# Fitting a minibinder to a helix of a Nocardioides acyltransferase

Let us begin with the surface our binder covers: a helical stretch of an acyltransferase from Nocardioides sp., together with part of a nearby loop. It mixes hydrophobic side chains with positively charged arginines.

Here is the target: MVSMRKSFWVARGILYRAYLGRIGWGSYLGRPTFVLGARSVYLGARVRIFPGARLEVHGGGQIVIADNVSIAQNVHITAMGKLEIGEGTRIAPNVALTDIDHDYSRVAEPGFAAWDRFTRTCIGARCFIGAGAVILPGTTLGQGSIVGANSVVRGEYPPGTVLGGSPARRIKS

And here is our starting minibinder, 65 residues long: DEIKAMLKAIKQNPEAWKLFKELAKKFKNGDLDPDEVVDEAEEYAEEHGDEDIAFFVLLPIGLLS

Computed backbone of the complex, before any changes:
Amino acid sequence: MVSMRKSFWVARGILYRAYLGRIGWGSYLGRPTFVLGARSVYLGARVRIFPGARLEVHGGGQIVIADNVSIAQNVHITAMGKLEIGEGTRIAPNVALTDIDHDYSRVAEPGFAAWDRFTRTCIGARCFIGAGAVILPGTTLGQGSIVGANSVVRGEYPPGTVLGGSPARRIKS
Amino acid sequence: DEIKAMLKAIKQNPEAWKLFKELAKKFKNGDLDPDEVVDEAEEYAEEHGDEDIAFFVLLPIGLLS
Repeated sequence: MVSMRKSFWVARGILYRAYLGRIGWGSYLGRPTFVLGARSVYLGARVRIFPGARLEVHGGGQIVIADNVSIAQNVHITAMGKLEIGEGTRIAPNVALTDIDHDYSRVAEPGFAAWDRFTRTCIGARCFIGAGAVILPGTTLGQGSIVGANSVVRGEYPPGTVLGGSPARRIKS
Repeated sequence: DEIKAMLKAIKQNPEAWKLFKELAKKFKNGDLDPDEVVDEAEEYAEEHGDEDIAFFVLLPIGLLS
């Protein structure tokens, strides 16, 4: 059952103080779909997470969300290393972020075995990630970067980069 | 001291006190996670038409844990 009242989102944030590694003042959560490894999830102050989030920490990983980050509905964050989202970043609905990668070279063989690996993914401060974007393992977005809706992003980008497309490319001025 | 004031106010309402004791015990014991605690409080609010009492009960549960 999904809560429609923001007041219960505030209460949920208070209850999550017993579960999360950290949750700073003024933060709240709408009902998540799934939280795995809550003690390795760190929320700064004034973090606003809307309903439907999936927050998954695997292995010895961490999800670190800095102050004043806004995460819209149905955002999926999966980490096996340290996945960071910088201060003031806004993430639109249905975005997926991960640092987890697999070896799919033998997926068609009987007894398929994949190696779970991670490659650091880091979102800088005051970025905007458009609805439906997918942030692939190994992505670094410098502060102030903008990702267009439905983009598929991989790679290291300096501050202020504007990206769009699948695969994403820098959008020329 | 602020928590003690909240509990004193909740005790004045028998239904709120019953709800608080049940949820606080289950949350402390690990029988319910934060989302399950909020789900039960929301269910209570729907059944009794009293969202304010359900919300008011949740605050000290989180603060005491």

Along the target helix lie Phe8, Ala11, Ile14, Leu15, Ala18 and Tyr19, which the binder covers mainly with its second, third and fourth helices. Beside them, the target's Arg12, Tyr16 and Arg31 face acidic residues on the binder's third helix.

Every structure we discuss, and every gain, loss or tie, is a computational estimate rather than a measurement. All substitutions are in the binder, and each mutant is compared with its parent, the best design up to that point.

## Leu32→Ala, Val38→Ala and Ala54→Leu

If we introduce Leu32→Ala, Val38→Ala and Ala54→Leu, the predicted verdict for binding is severe impairment. In the parent, loop residue Leu32 grazes target Tyr19, Val38 in the third helix rests against target Phe8 and Arg12, and Ala54 in the fourth also meets that phenylalanine. The mutant cannot be placed reliably on the target, so we can only suspect that redistributing bulk around the ring spoils the fit.

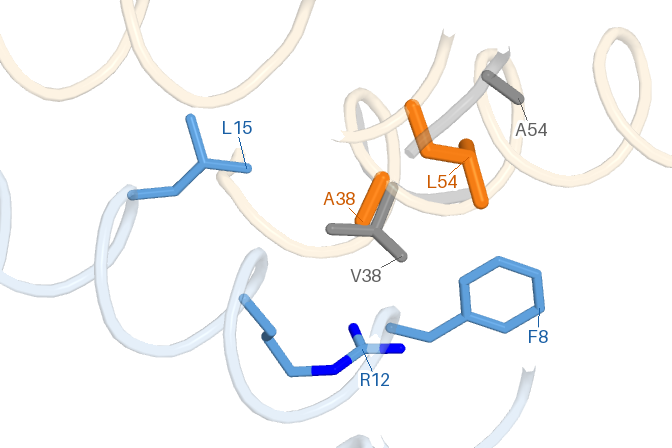
Val38→Ala and Ala54→Leu beside target Phe8, Arg12 and Leu15, with old side chains in gray, new ones in orange and target residues in blue. These views use one predicted model apiece and draw its polar contacts as dashes; some don't hold up in repeat predictions, and the text doesn't count them.

## Leu32→Met, Asp35→Gly and Phe55→Thr

For Leu32→Met, Asp35→Gly and Phe55→Thr, the model returns greatly impaired binding. The parent's Asp35, in the third helix, forms a salt bridge with target Arg12 and a hydrogen bond with target Tyr16. Glycine has no side chain to do either. Phe55, in the fourth helix, covers target Ser7, Phe8 and Ala11. With no dependable mutant complex, we cannot divide the blame.

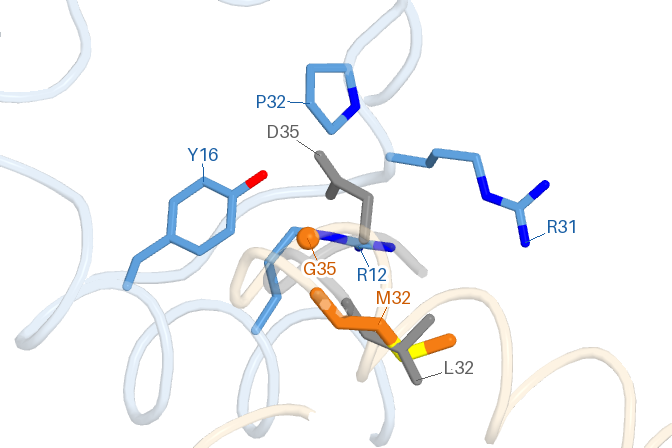
Asp35→Gly and Leu32→Met with target Arg12, Tyr16, Arg31 and Pro32.

## Phe27→Tyr and Asp35→Leu

For the binder carrying Phe27→Tyr and Asp35→Leu, computed association is strongly disfavored relative to the parent. Phe27, in the second helix, lies against target Leu15, Ala18 and Tyr19. Tyrosine adds a hydroxyl to that ring, while leucine resembles aspartate in shape but lacks its charge. Either change could matter, and the mutant's position is uncertain.

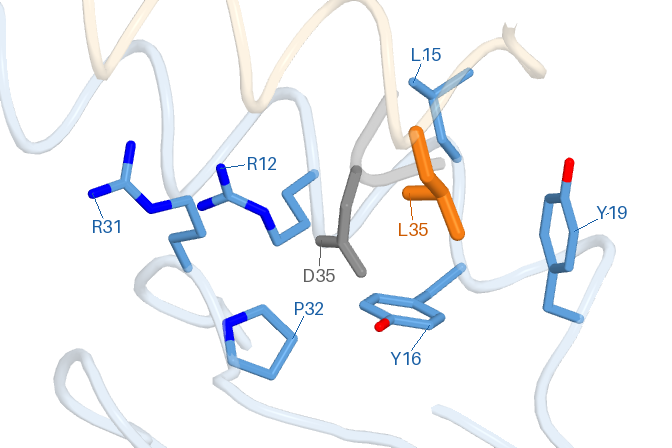
Asp35→Leu among target Arg12, Tyr16, Arg31 and their neighbors.

## Glu46→Asp, Ala54→Arg and Ile61→Asp

With Glu46→Asp, Ala54→Arg and Ile61→Asp in place, the target is predicted to be engaged far worse than by the parent. Ile61, in the fourth helix, leans on target Leu15, whereas aspartate finds no lasting partner. Arg54 leaves target Phe8 and only brushes target Met1, and the binder shifts. Position 46 makes no stable contact either way. Charges plausibly suit these hydrophobic sites poorly.

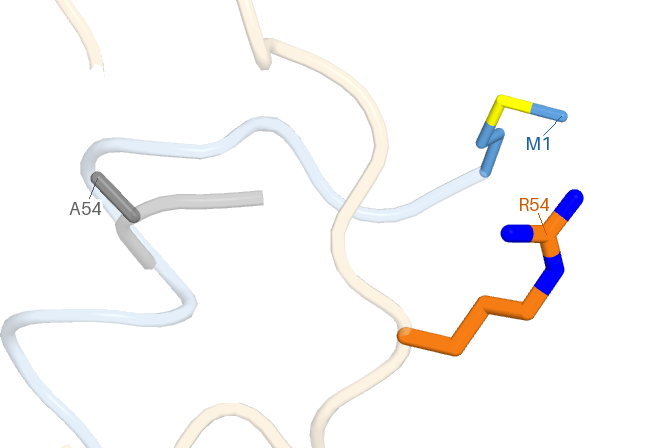
Ala54→Arg near target Met1, with the old binder laid onto the new pose.

## Asp35→Leu and Glu46→Arg

If we make Asp35→Leu and Glu46→Arg, we can expect binding to be badly compromised. No trustworthy arrangement emerges. Since Glu46, in the third helix, has no regular target partner in the parent, losing Asp35's polar bonds is the likelier cause.

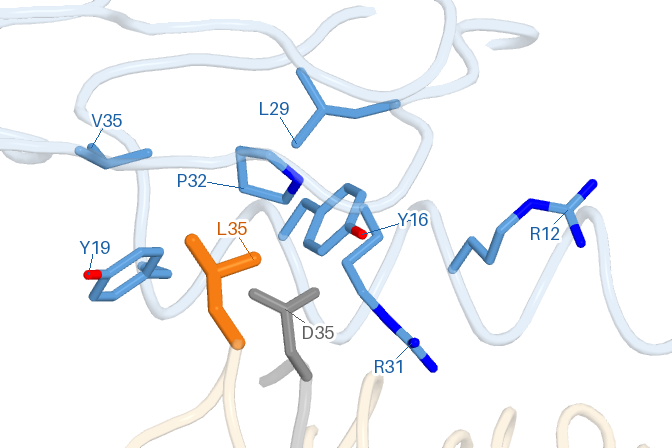
Asp35→Leu with target residues including Arg12, Tyr16, Arg31 and Pro32.

## Asp35→Met and Glu51→Asp

Together, Asp35→Met and Glu51→Asp are expected to lower affinity sharply. The parent's Glu51, in the fourth helix, only skims target Phe8. Methionine is flexible but cannot supply Asp35's salt bridge, which may explain the loss, although the mutant's contacts remain unresolved.

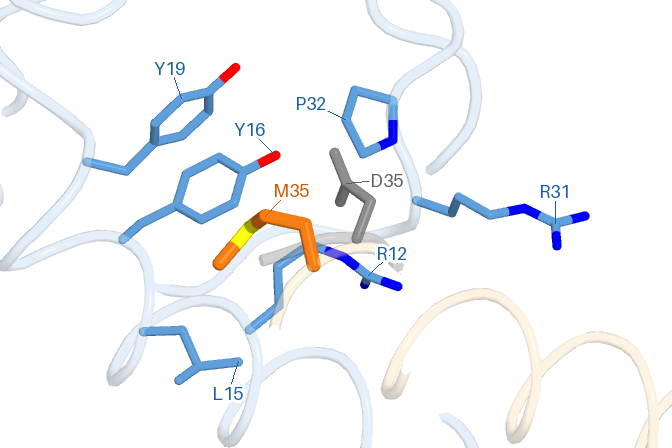
Asp35→Met amid target residues including Arg12, Tyr16 and Arg31.

## Asp39→Gln, Gly62→Phe and Ser65→Tyr

Introduce Asp39→Gln, Gly62→Phe and Ser65→Tyr, and the computed verdict is much weaker binding. Asp39, in the third helix, pairs with target Arg31 through a charge that glutamine lacks. Gly62, in the fourth helix, lightly touches target Ile14 and Leu15, and terminal Ser65 just reaches target Ala18. Aromatic rings might crowd those spots, but we have no reliable complex to check.

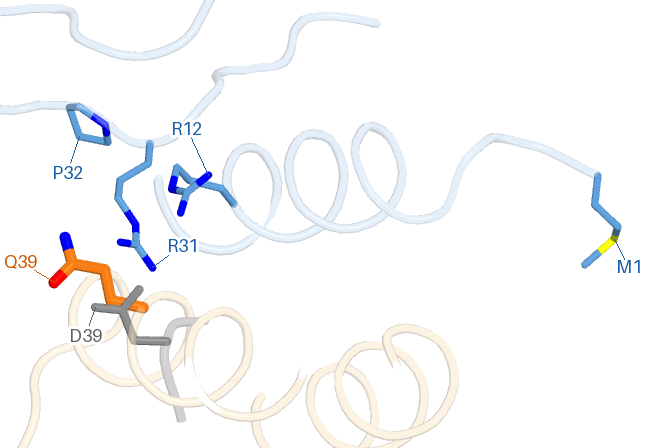
Asp39→Gln with target Met1, Arg12, Arg31 and Pro32.

## Phe27→Ile, Leu59→Met and Leu63→Phe

The model's answer for Phe27→Ile, Leu59→Met and Leu63→Phe is heavily impaired binding. In the fourth helix, Met59 now settles against target Ile14, while Phe63 trades that residue for target Arg17. But Ile27 keeps none of the ring's contacts, the binder shifts, and its Asp33 loses hold of target Tyr19. Isoleucine may lack the reach needed here.

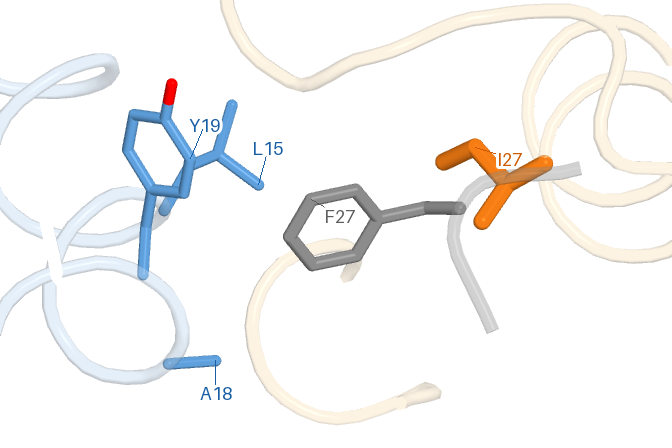
Phe27→Ile opposite target Leu15, Ala18 and Tyr19.

## Pro34→Asp and Asp35→Ser

For the mutant with Pro34→Asp and Asp35→Ser, predicted association falls far behind the parent's. Pro34, at the start of the third helix, nestles among target Leu15, Tyr16 and Tyr19. The mutant has no clear placement, but moving the acid back one position probably sacrifices both hydrophobic contact and salt-bridge geometry.

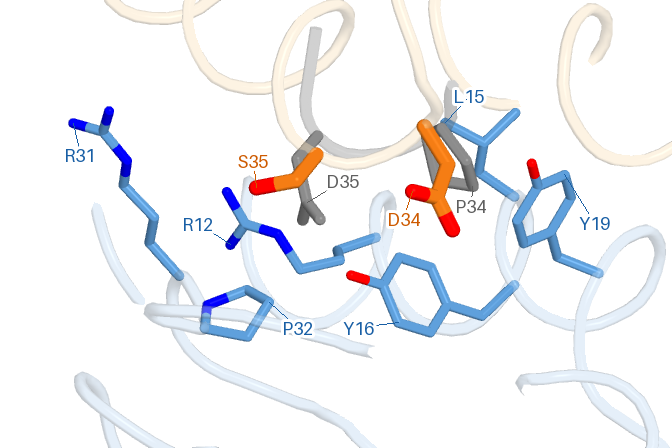
Pro34→Asp and Asp35→Ser with target residues including Arg12, Leu15, Tyr16 and Tyr19.

## Asp35→Glu and Leu58→Ile

With Asp35→Glu and Leu58→Ile in place, modelled engagement is far worse than the parent's. Yet glutamate keeps the hydrogen bond to target Tyr16 and forms salt bridges with both target Arg12 and Arg31. Meanwhile position 58, in the fourth helix, exchanges target Phe8 and Ala11 for Leu15, and the binder's Phe27 loses target Tyr19. Perhaps the added charge pairing cannot repay the disturbed packing.

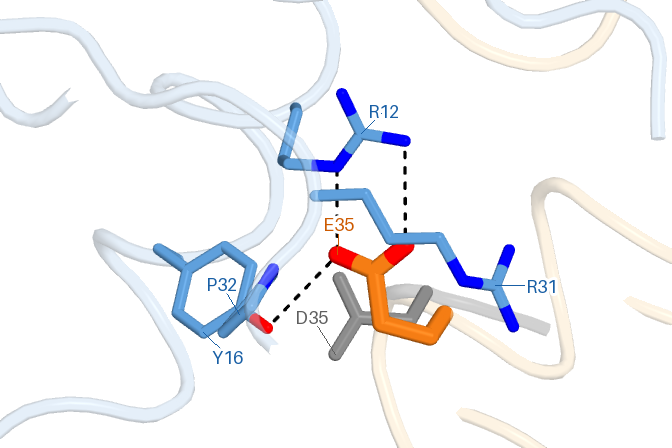
Asp35→Glu with target Arg12, Tyr16, Arg31 and Pro32.

## Glu46→Trp and Ala54→Leu

Make Glu46→Trp and Ala54→Leu, and binding is predicted to suffer greatly. Trp46 finds no consistent target contact, and Leu54 still meets target Phe8, while the binder's Phe55 loses target Ala11. Leucine may crowd its neighbors, but these contacts hardly explain so large a drop.

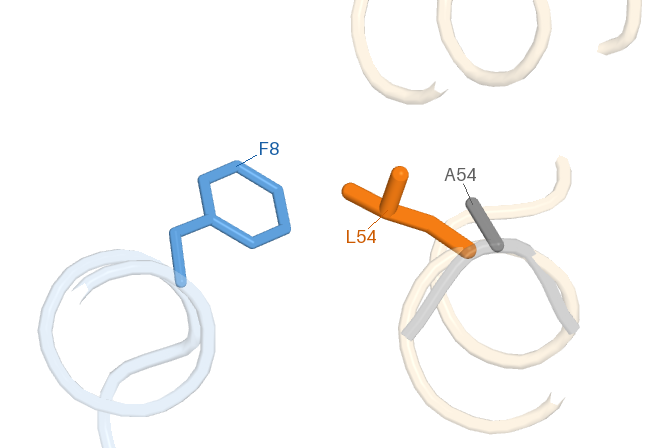
Ala54→Leu beside target Phe8.

## Asp33→Ser, Glu51→Arg and Asp52→Met

Asp33→Ser, Glu51→Arg and Asp52→Met are expected to raise affinity for the target. In the loop, Ser33 touches target Tyr19 less than aspartate does, but the binder's Leu32 gains a backbone hydrogen bond to that tyrosine. In the fourth helix, Arg51 lies against target Phe8, which the binder's Val38 relinquishes, and Met52 just reaches target Met4.

Arginine's long chain and flat, charged tip suit an aromatic neighbor, though we cannot credit any substitution alone. All three go forward in the new parent.

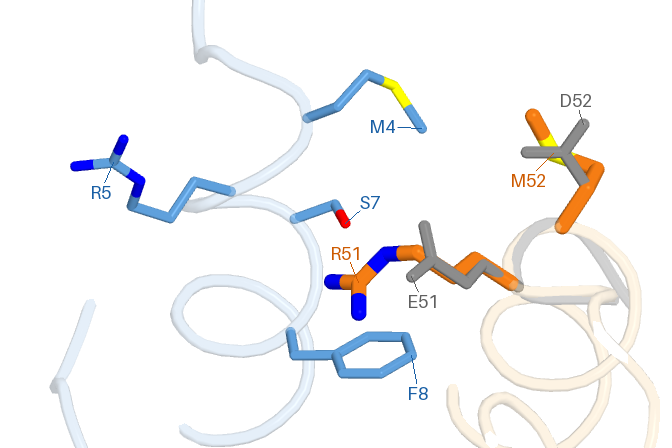
Glu51→Arg and Asp52→Met with target Met4, Arg5, Ser7 and Phe8.

## Glu2→Met and Phe55→Leu

If we add Glu2→Met and Phe55→Leu, the predicted verdict for binding is improvement. Position 2, in the first helix, has no sustained target contact before or after. Leu55 keeps target Ser7 but gives up target Phe8 and Ala11, so the contacts do not explain the gain. We carry both substitutions forward, and this mutant becomes the parent.

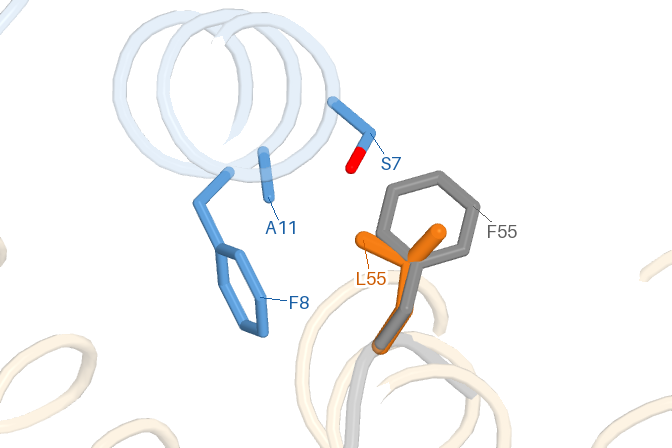
Phe55→Leu with target Ser7, Phe8 and Ala11.

## Ala9→Lys and Leu63→Phe

For Ala9→Lys and Leu63→Phe, the model reports essentially unaltered binding. Position 9, in the first helix, stays off the interface, and phenylalanine rests on target Ile14 as leucine does. This hints that Leu63→Phe is not the main problem in the earlier mutant containing it, although the background differs. We keep the parent.

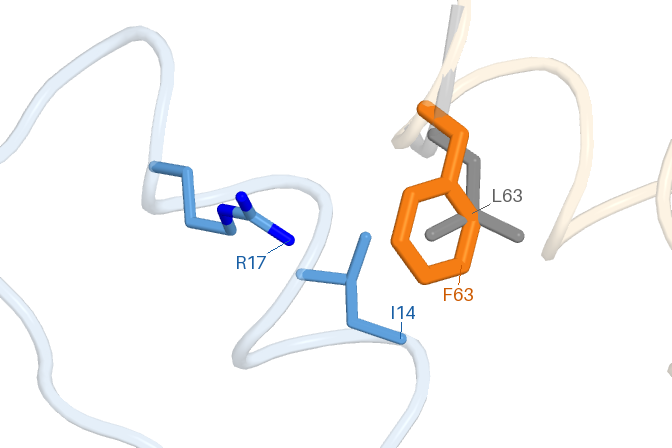
Leu63→Phe near target Ile14 and Arg17.

## Pro34→Leu, Arg51→Lys and Ile61→His

For the binder carrying Pro34→Leu, Arg51→Lys and Ile61→His, modelled association is much less favorable than the parent's. Lys51 preserves arginine's contacts with target Met4 and Phe8 and adds a hydrogen bond to target Ser7. However, Leu34 retains only target Tyr19, His61 scarcely reaches target Leu15, and the binder's Phe27 loses its packing. Gains elsewhere apparently cannot offset uncovering target Leu15.

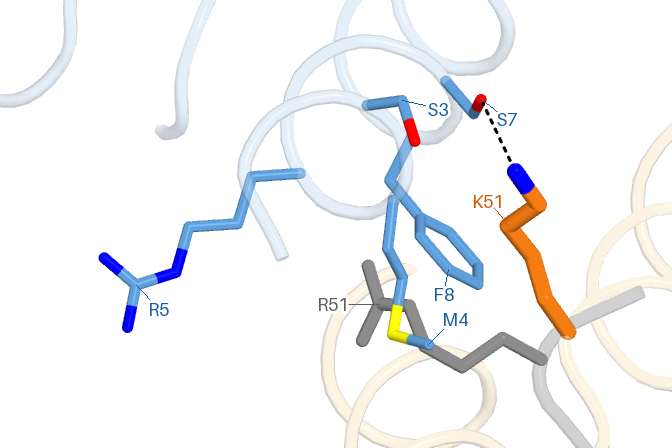
Arg51→Lys with target residues including Met4, Ser7 and Phe8.

## Pro34→Ile and Asp35→Tyr

With Pro34→Ile and Asp35→Tyr in place, we get far poorer predicted engagement than with the parent. Bulkier side chains replace the compact proline and the acid that pairs with target Arg12. Crowding and lost charge are both plausible causes, but the mutant finds no convincing position on the target.

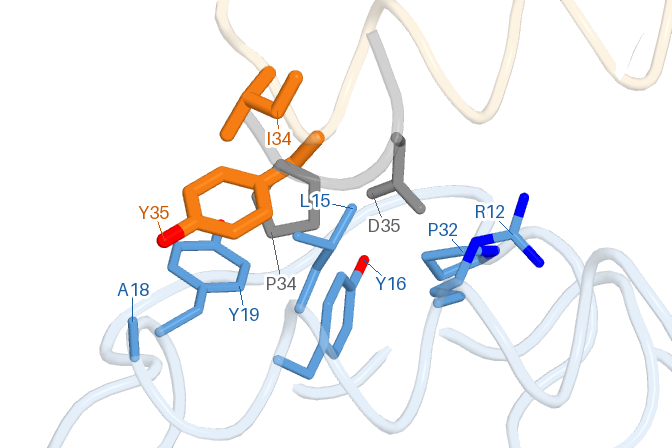
Asp35→Tyr and Pro34→Ile with target residues including Arg12, Leu15, Tyr16 and Tyr19.

## Phe27→Leu, Ile61→Leu and Gly62→Ala

If we make Phe27→Leu, Ile61→Leu and Gly62→Ala, binding is expected to be seriously compromised. Ala62 sits more fully against target Ile14 and Leu15 than glycine does. But Leu27 only grazes target Leu15, and Leu61 no longer holds it. Shape seems to matter here even when hydrophobic character is preserved. The parent stays.

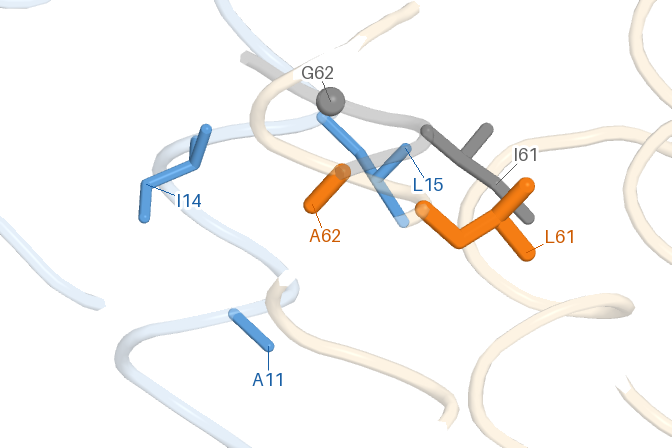
Gly62→Ala and Ile61→Leu with target Ala11, Ile14 and Leu15.

## What this target wants from a binder

Our best design carries Glu2→Met, Asp33→Ser, Glu51→Arg, Asp52→Met and Phe55→Leu. It is predicted to bind far better than the starting design, with a confidently modelled interface.

Its sequence is: DMIKAMLKAIKQNPEAWKLFKELAKKFKNGDLSPDEVVDEAEEYAEEHGDRMIALFVLLPIGLLS

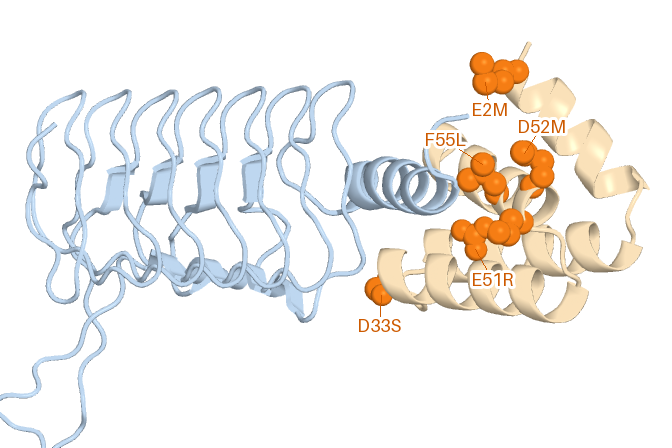
The whole final complex, with the target in pale blue, the binder in pale orange and side chains that differ from the start as orange spheres.

Because substitutions always come in groups here, our lessons about single positions are inferences. The predictions favor a closely fitted hydrophobic cover over target Leu15, made by the binder's Phe27, Pro34, Val37 and Ile61, with a loop backbone hydrogen bond to target Tyr19 nearby. They also favor short acids on the binder: Asp35 facing target Arg12 and Tyr16 and, on thinner evidence, Asp39 facing target Arg31.

Around target Phe8, the favored binder has a long arginine at 51, a small alanine at 54 and leucine at 58, alongside the untested Glu42. Binder position 55 need not be aromatic, and position 63 appears to accept leucine or phenylalanine against target Ile14.

The predictions argue against enlarging binder position 54, putting polar residues at 61, or exchanging Phe27, Pro34 or Ile61 merely for another hydrophobic residue. Most consistently, they favor leaving the binder's Asp35 alone: every mutant that replaces it, even with glutamate, is computed to bind far worse.